The target was the Fe-S assembly protein IscX, with the sequence: MNLKWQDAEDIAIRLAEEHPDTDPLTVRFTDLHAWVVALPEFTDDPKKSNEKILEAIQMAWHEEYQDSRS

The starting binder was an antibody Fv, with the sequences: VH: EVQLVESGGGLVQPGRSLRLSCTASGFTGTHQLTSWVRQAPGKGLEWVAEIEQTLLSQHTEYAESVKGRFTISRDDSKSIVYLQMNSLRTEDTALYYCTRDEEEPYGDDPDDDEFGIVWGKGTTVTVSS VL: DIQMTQSPSSVSASVGDRVTITCRASQSVDFLLNWYQQKPGKAPKLLIYAADDLASGVPSRFSGSGSGTDFTLTISSLQPEDFASYFCQQAFSLPYTFGGGTKVEME

Structure prediction before any mutation:
């Protein structure tokens, strides 16, 4: 399983699993970037993120977080 | 084309307040990271505060030396970021710059995006009795 | 706080010279290291971000390298407009600290 920056939905599932009680809207983009890069399945270049990619991941993770609490 | 303009600096006595403004023009995009960085006379650069805005969230962070005294905020309708500086001390004397990250898409590949940090010209704050 | 140490503090050079400036962090900052140019009376200008990525509008004669604790800014062929001060900044952890600077001046 190889996660790349463009795999926002799959990344978000893993972030929700690794941080089940973290509200994604409380996470700064610098920390979000570090947490994605720290995922064991993440195999992309850590420097190839951008703000659109990180926004997509935040949105997808927020949806996972909301689903887990309904 | 993009521009930041700081204002609101001046000479004040210790214990007083000032509000700095950082007016942005020409920027686009939904992620906005704006910071204040100061440079005391004859000293190096010191990061002071930041405000990060996304579509869903807003976060602020402060240097320990200003925490509890300074507040960074924004007025979305005016493209202005403020730094409210309360309980000013002589060690707050500096040239205050605002900065803003800018990411310009280039083609369809995010690997080709250009990144920059825009700085204003600064506004001087002098705290002296 | 992460301390950023630059060397040399100044360098005398001529137009056309290769200039190398180093920055050392007191602990790892991964690749989260920026380089700025500042001329007297002006705001800093971003040259390099993420250790080795060229900022928008910066000439290709500027390059960065390094990761972890040791970083280098290189000007491959110094131009008249490159006489200025240069600063590194770590963007890894709060507070984001700057190096003390390196003044590049005409020989």

The site comprised target residues Leu25 to Trp35, the loop from Pro46 to Asn50, and a helical face running from Glu51 to His62. Initially the heavy chain covered Leu25, Phe29 and that face, the light chain met Pro46 and Lys47, and both reached Arg28. Residues are numbered sequentially along each chain, not by an antibody scheme. All structures and changes in binding were computed, and none was measured.

The first mutant, heavy-chain L56F with light-chain D52P/L94T, showed a steep decline in predicted affinity from the starting design. Heavy-chain Leu56 had rested against target Leu25, Met59 and His62, while light-chain Asp52 had formed a salt bridge with target Lys47 and light-chain Leu94 had lain against target Arg28. The mutant could not be placed reliably on the target, and no single substitution could be blamed. The starting design remained the template, meaning the best design so far, on which each mutant was built.

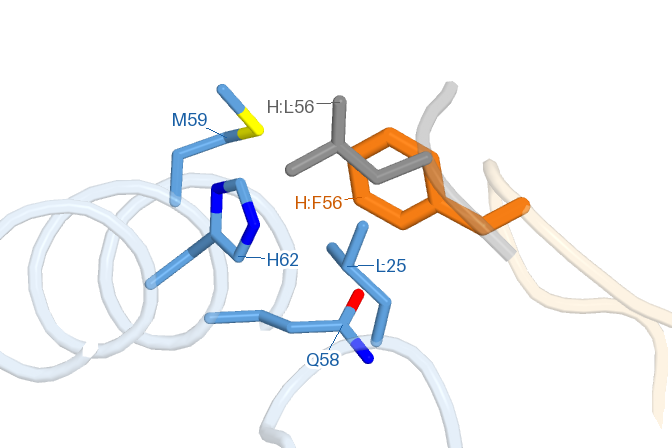
Heavy-chain L56F is shown with the old side chain gray, the new one orange, and target Leu25, Gln58, Met59 and His62 blue. In every panel, a dashed line is a polar contact in that particular model; some don't hold up in repeat predictions, and the text doesn't count them.

Next to the template, the light-chain L32Y mutant was predicted to bind about equally well. Leu32 in CDR-L1 had made no stable contact, whereas the longer tyrosine reached target His33 and Ala34 and hydrogen-bonded to the histidine. These contacts brought no evident benefit, and the template was unchanged.

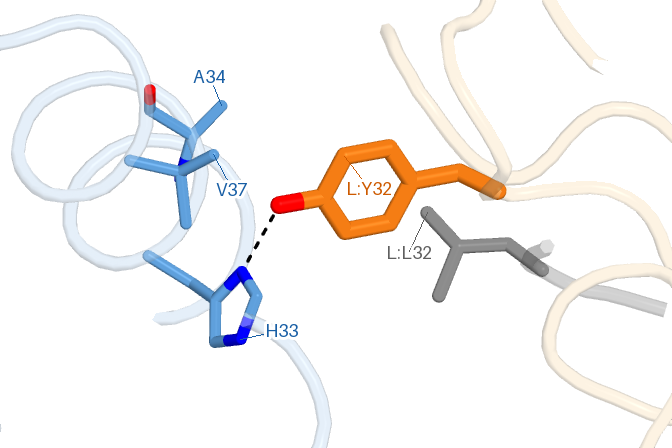
Light-chain L32Y is shown with target His33, Ala34 and Val37.

For heavy-chain E52I, the computed strength of binding shrank sharply. Glu52 in CDR-H2 had lain against target Phe29 and hydrogen-bonded to its backbone. An isoleucine side chain cannot form that bond, which may account for the loss, although the mutant gave no dependable complex to inspect.

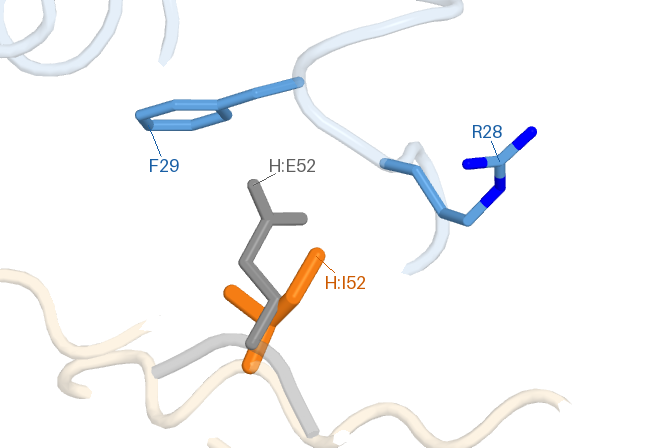
Heavy-chain E52I is laid onto the template's pose beside target Arg28 and Phe29.

Once light-chain F31Y was introduced, the modelled binding became neither tighter nor weaker. Both rings sat against target Pro46 and Lys47, suggesting that the hydroxyl added little. A salt bridge appeared between heavy-chain Asp111 and target Lys48, but the mutant was not kept.

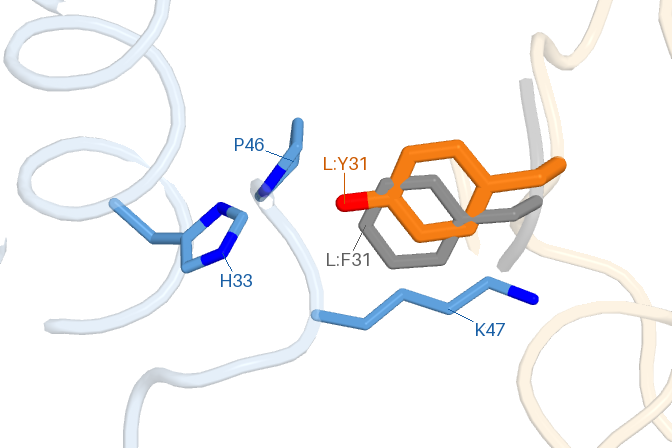
Light-chain F31Y is shown with target His33, Pro46 and Lys47.

Heavy-chain P110D was examined next, and predicted binding was essentially unaffected. Neither proline nor aspartate at this CDR-H3 position held a lasting contact with the target. Light-chain Ala50 settled against target Lys47, but the template stayed as it was.

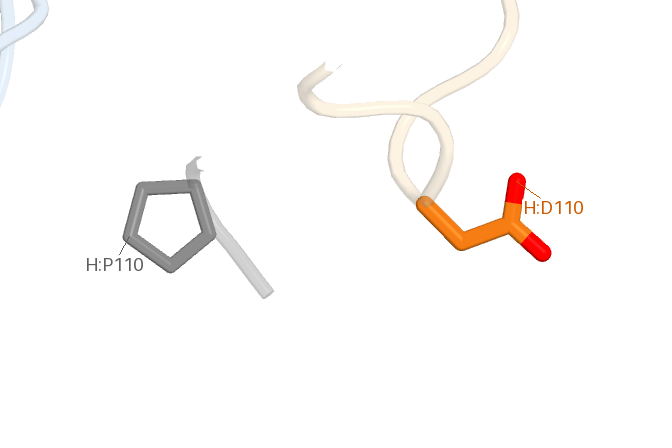
Heavy-chain P110D is shown with the template laid onto the new pose and no target residue near enough to draw.

Light-chain Y96L gave an improvement in predicted affinity and became the template. Tyr96 in CDR-L3 had hydrogen-bonded to target Arg28, whereas leucine made no persistent contact. Elsewhere, heavy-chain Leu55 came against target Glu55, and heavy-chain Asp111 paired with target Lys48. The smaller residue may have let the Fv sit differently, but the local contacts did not explain the gain.

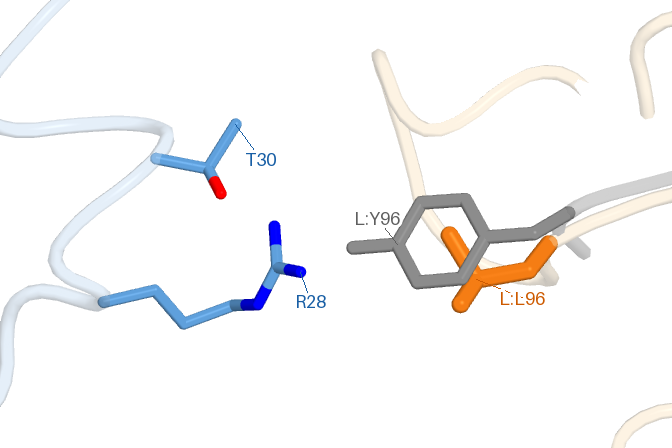
Light-chain Y96L is shown with target Arg28 and Thr30.

Compared with this new template, heavy-chain D111T was expected to bind about as well and was not adopted. Threonine gave up the packing and salt bridge with target Lys48 and only grazed Lys48, Asn50 and Ile53. That charge pair therefore seemed to contribute little.

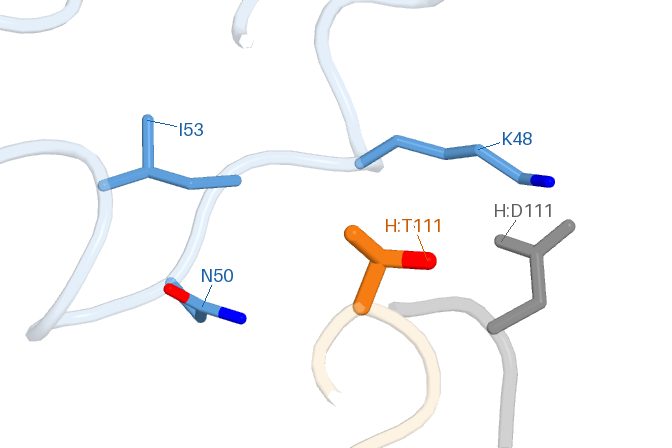
Heavy-chain D111T is shown near target Lys48, Asn50 and Ile53, with the template laid onto the new pose.

With light-chain F92R, the computed strength of binding grew, and the substitution was carried forward. Phenylalanine had only brushed target Arg28 and Thr30, and arginine was similarly loose against Thr30, Asp31 and Ala34. A positive charge near target Asp31 may have helped, but no firm contact accounted for the result.

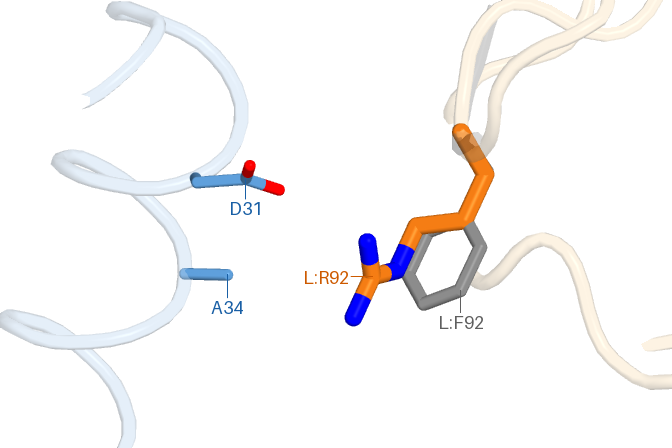
Light-chain F92R is shown with target Asp31 and Ala34.

After heavy-chain L56Y was introduced, the Fv became a weaker binder in the prediction. Leucine had fitted against target Leu25, Met59 and His62, whereas tyrosine lay against Glu55, Gln58 and Met59. The backbone hydrogen bond between heavy-chain His31 and target Glu55 was also lost. The largely nonpolar patch appeared to suit leucine better than a longer, polar-tipped ring, and leucine stayed.

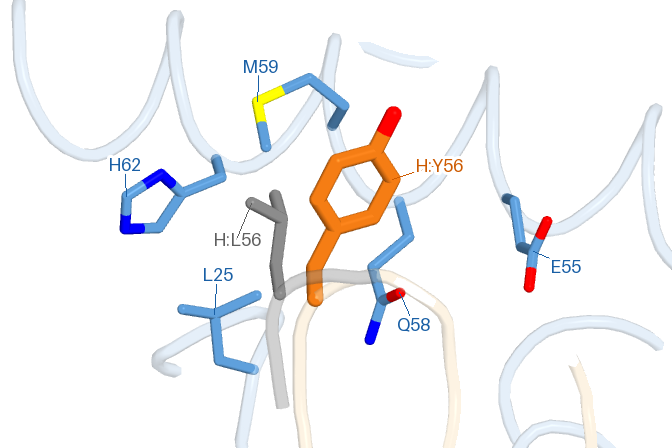
Heavy-chain L56Y is shown with target Leu25, Glu55, Gln58, Met59 and His62.

Heavy-chain E50R/L56N was examined together with light-chain D53N, and predicted binding was greatly diminished. In the template, heavy-chain Glu50 and light-chain Asp53 formed salt bridges with target Arg28 and Lys47, respectively, and heavy-chain Leu56 covered the patch around target Met59. No trustworthy arrangement emerged for the mutant. Repulsion from Arg28 and lost hydrophobic packing were plausible causes, but the three effects could not be separated.

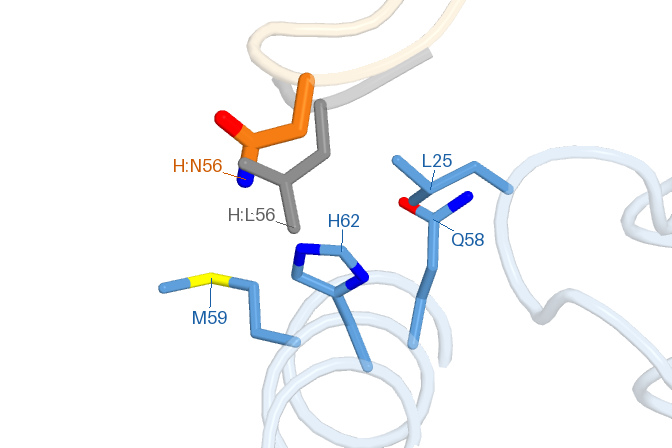
Heavy-chain L56N is laid onto the template's pose beside target Leu25, Gln58, Met59 and His62.

Heavy-chain P110L showed no real departure from the template in predicted affinity and was not retained. Proline had by now skimmed target Lys48, Asn50 and Ile53, while leucine found no regular partner. Heavy-chain Asp111 lost its hold on target Lys48, again without apparent cost.

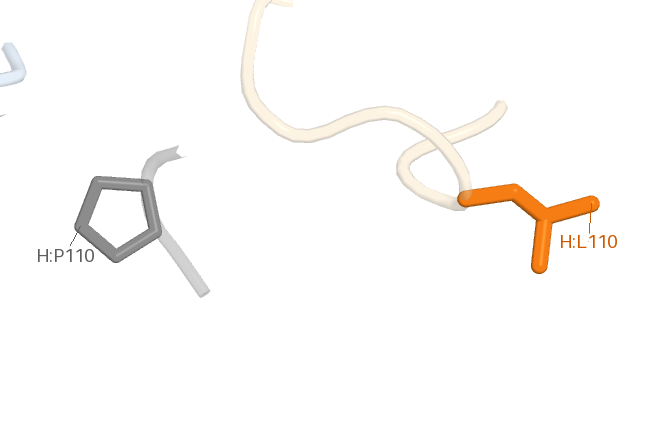
Heavy-chain P110L is shown with the template laid onto the new pose and no target residue within drawing range.

Light-chain L32Y, now made on the template carrying light-chain F92R/Y96L, was predicted to bind better and was kept. Leucine had scarcely reached target Thr30. Tyrosine lay against Thr30, His33 and Ala34, hydrogen-bonding to His33 and the backbone of Ala34. Light-chain Arg92 also gained packing with target Ala34 and a backbone hydrogen bond with target Arg28, although this brought like charges close, and heavy-chain Glu52 lost its packing with target Phe29. Because the same substitution had been neutral earlier, its benefit probably depended on one or both CDR-L3 changes.

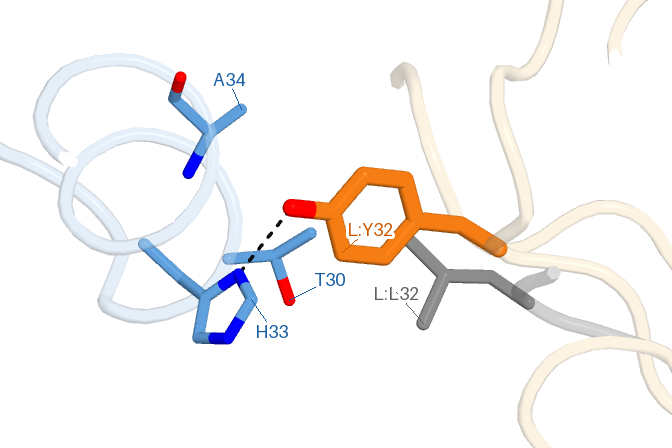
Light-chain L32Y is shown with target Thr30, His33 and Ala34.

For heavy-chain Y106V/D113V combined with light-chain A91I, the modelled strength of binding rose, and this mutant became the template. Heavy-chain position 106 had no stable contact before or after, and position 113 remained marginal near target Asn50. Light-chain Ile91 made a backbone hydrogen bond with target Arg28, which alanine had only grazed. Heavy-chain Glu52 regained its packing with target Phe29, and heavy-chain Asp111 exchanged its contacts with target Lys48 for a backbone hydrogen bond with Asn50. Light-chain Asp53 lost its salt bridge to target Lys47. The gain could not be assigned to any one substitution.

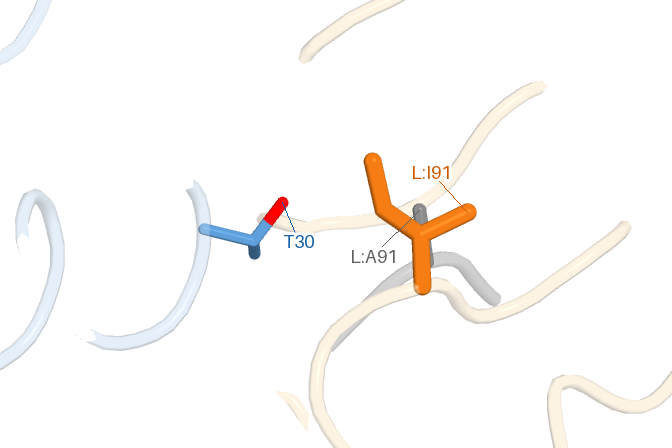
Light-chain A91I is shown with target Thr30.

When heavy-chain D111T was introduced on this template, predicted binding was neither tighter nor weaker, so aspartate stayed. The backbone hydrogen bond with target Asn50 gave way to a glancing contact, while light-chain Asp53 recovered its salt bridge with target Lys47. The position thus tolerated threonine in both backgrounds.

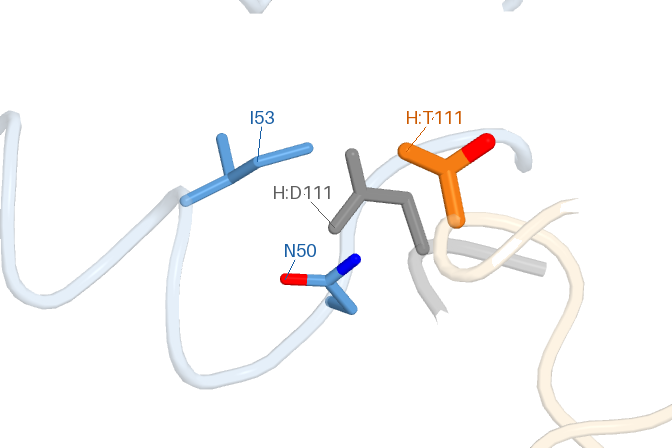
Heavy-chain D111T is shown with target Asn50 and Ile53.

Heavy-chain T30H was then examined, and it left computed binding about the same. Thr30 in CDR-H1 had hydrogen-bonded to target Glu55, which histidine hardly reached, and neighboring heavy-chain His31 lost its backbone bond to the same glutamate. These bonds appeared dispensable here, and the template was unchanged.

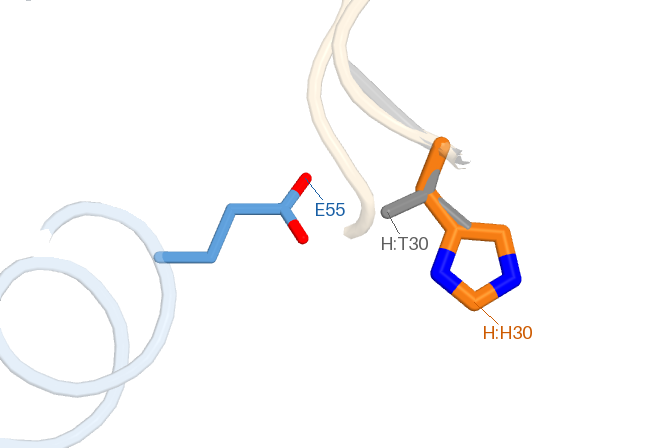
Heavy-chain T30H is shown with target Glu55.

Heavy-chain E103R brought a decline in predicted affinity and was set aside. Glu103 in CDR-H3 had lain against target Asn50 and Glu51 and hydrogen-bonded to the Glu51 backbone, despite the nearby like charge. Arginine offered the complementary charge, yet made only faint contact with Glu51. Heavy-chain Thr30 and His31 rearranged their hydrogen bonds around target Glu51, and heavy-chain Thr54 lost its packing with target Gln58. The fit of the glutamate seemed to outweigh any repulsion.

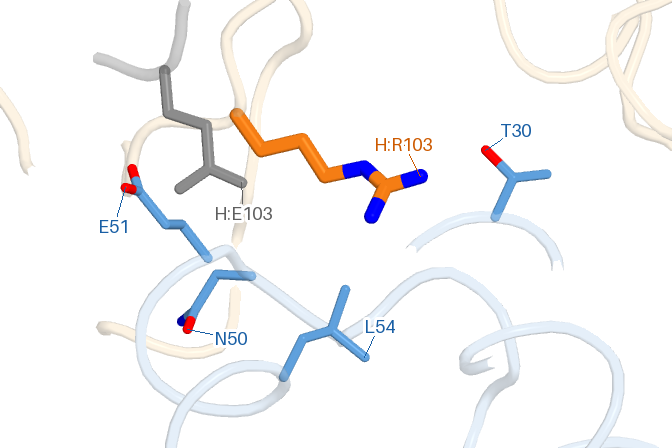
Heavy-chain E103R is shown with target Thr30, Asn50, Glu51 and Leu54.

Relative to the template, heavy-chain E103L was predicted to bind worse and was not kept. Leucine still rested against target Glu51 but lost the bond to its backbone and the packing with Asn50. Heavy-chain Asp111 also lost its bond to target Asn50, although light-chain Asp53 paired again with target Lys47. Since neither reversing nor removing the charge helped, the glutamate's hydrogen bond and its fit against Asn50 were probably what mattered.

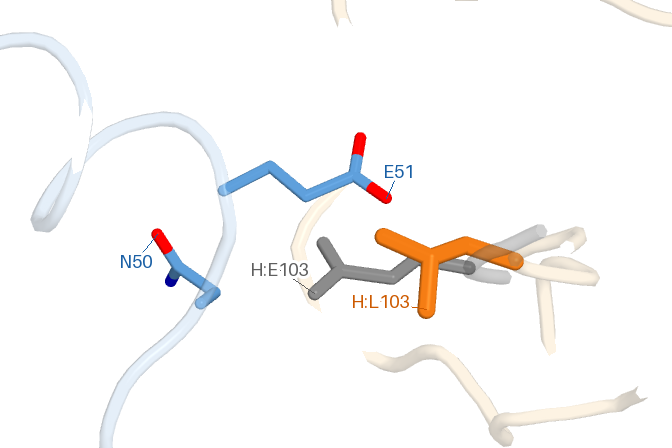
Heavy-chain E103L is shown with target Asn50 and Glu51.

The best design overall carried heavy-chain Y106V/D113V and light-chain L32Y/A91I/F92R/Y96L. It was predicted to bind far better than the starting design, and its interface was modelled with confidence. Its sequences were: VH: EVQLVESGGGLVQPGRSLRLSCTASGFTGTHQLTSWVRQAPGKGLEWVAEIEQTLLSQHTEYAESVKGRFTISRDDSKSIVYLQMNSLRTEDTALYYCTRDEEEPVGDDPDDVEFGIVWGKGTTVTVSS VL: DIQMTQSPSSVSASVGDRVTITCRASQSVDFYLNWYQQKPGKAPKLLIYAADDLASGVPSRFSGSGSGTDFTLTISSLQPEDFASYFCQQIRSLPLTFGGGTKVEME

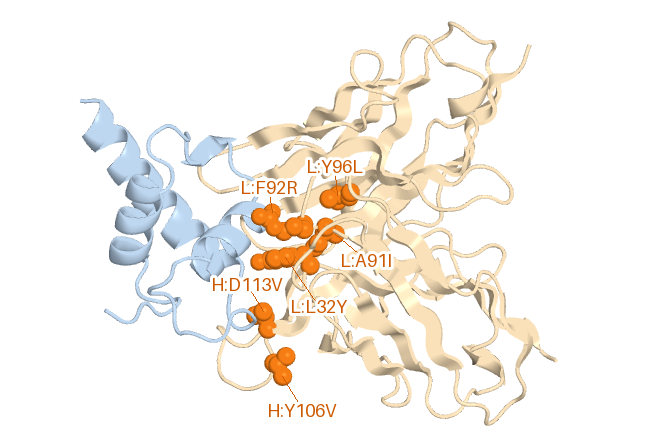
The final complex is shown with the target pale blue, the binder pale orange, and side chains that differ from the start as orange spheres.

Taken together, the predictions favored a heavy chain with a compact hydrophobic residue, Leu56, against target Leu25, Met59 and His62, and with glutamates at positions 52 and 103 to accept hydrogen bonds from the target backbone at Phe29 and Glu51. The best design also kept salt bridges from heavy-chain Glu50 to target Arg28 and from light-chain Asp52 to target Lys47, although neither was tested alone. In the light chain, the predictions favored leucine over tyrosine at 96, arginine at 92 near target Asp31 and, with those in place, tyrosine at 32 to pack and hydrogen-bond at target His33 and Ala34. Light-chain Ile91 and heavy-chain Val106 and Val113 were supported only as a group.

Either phenylalanine or tyrosine served at light-chain 31, and the substitutions tried at heavy-chain 30, 110 and 111 made little predicted difference. The predictions disfavored tyrosine at heavy-chain 56, isoleucine at heavy-chain 52, arginine or leucine at heavy-chain 103, and combinations that replaced heavy-chain Leu56 along with acidic partners of target Arg28 or Lys47.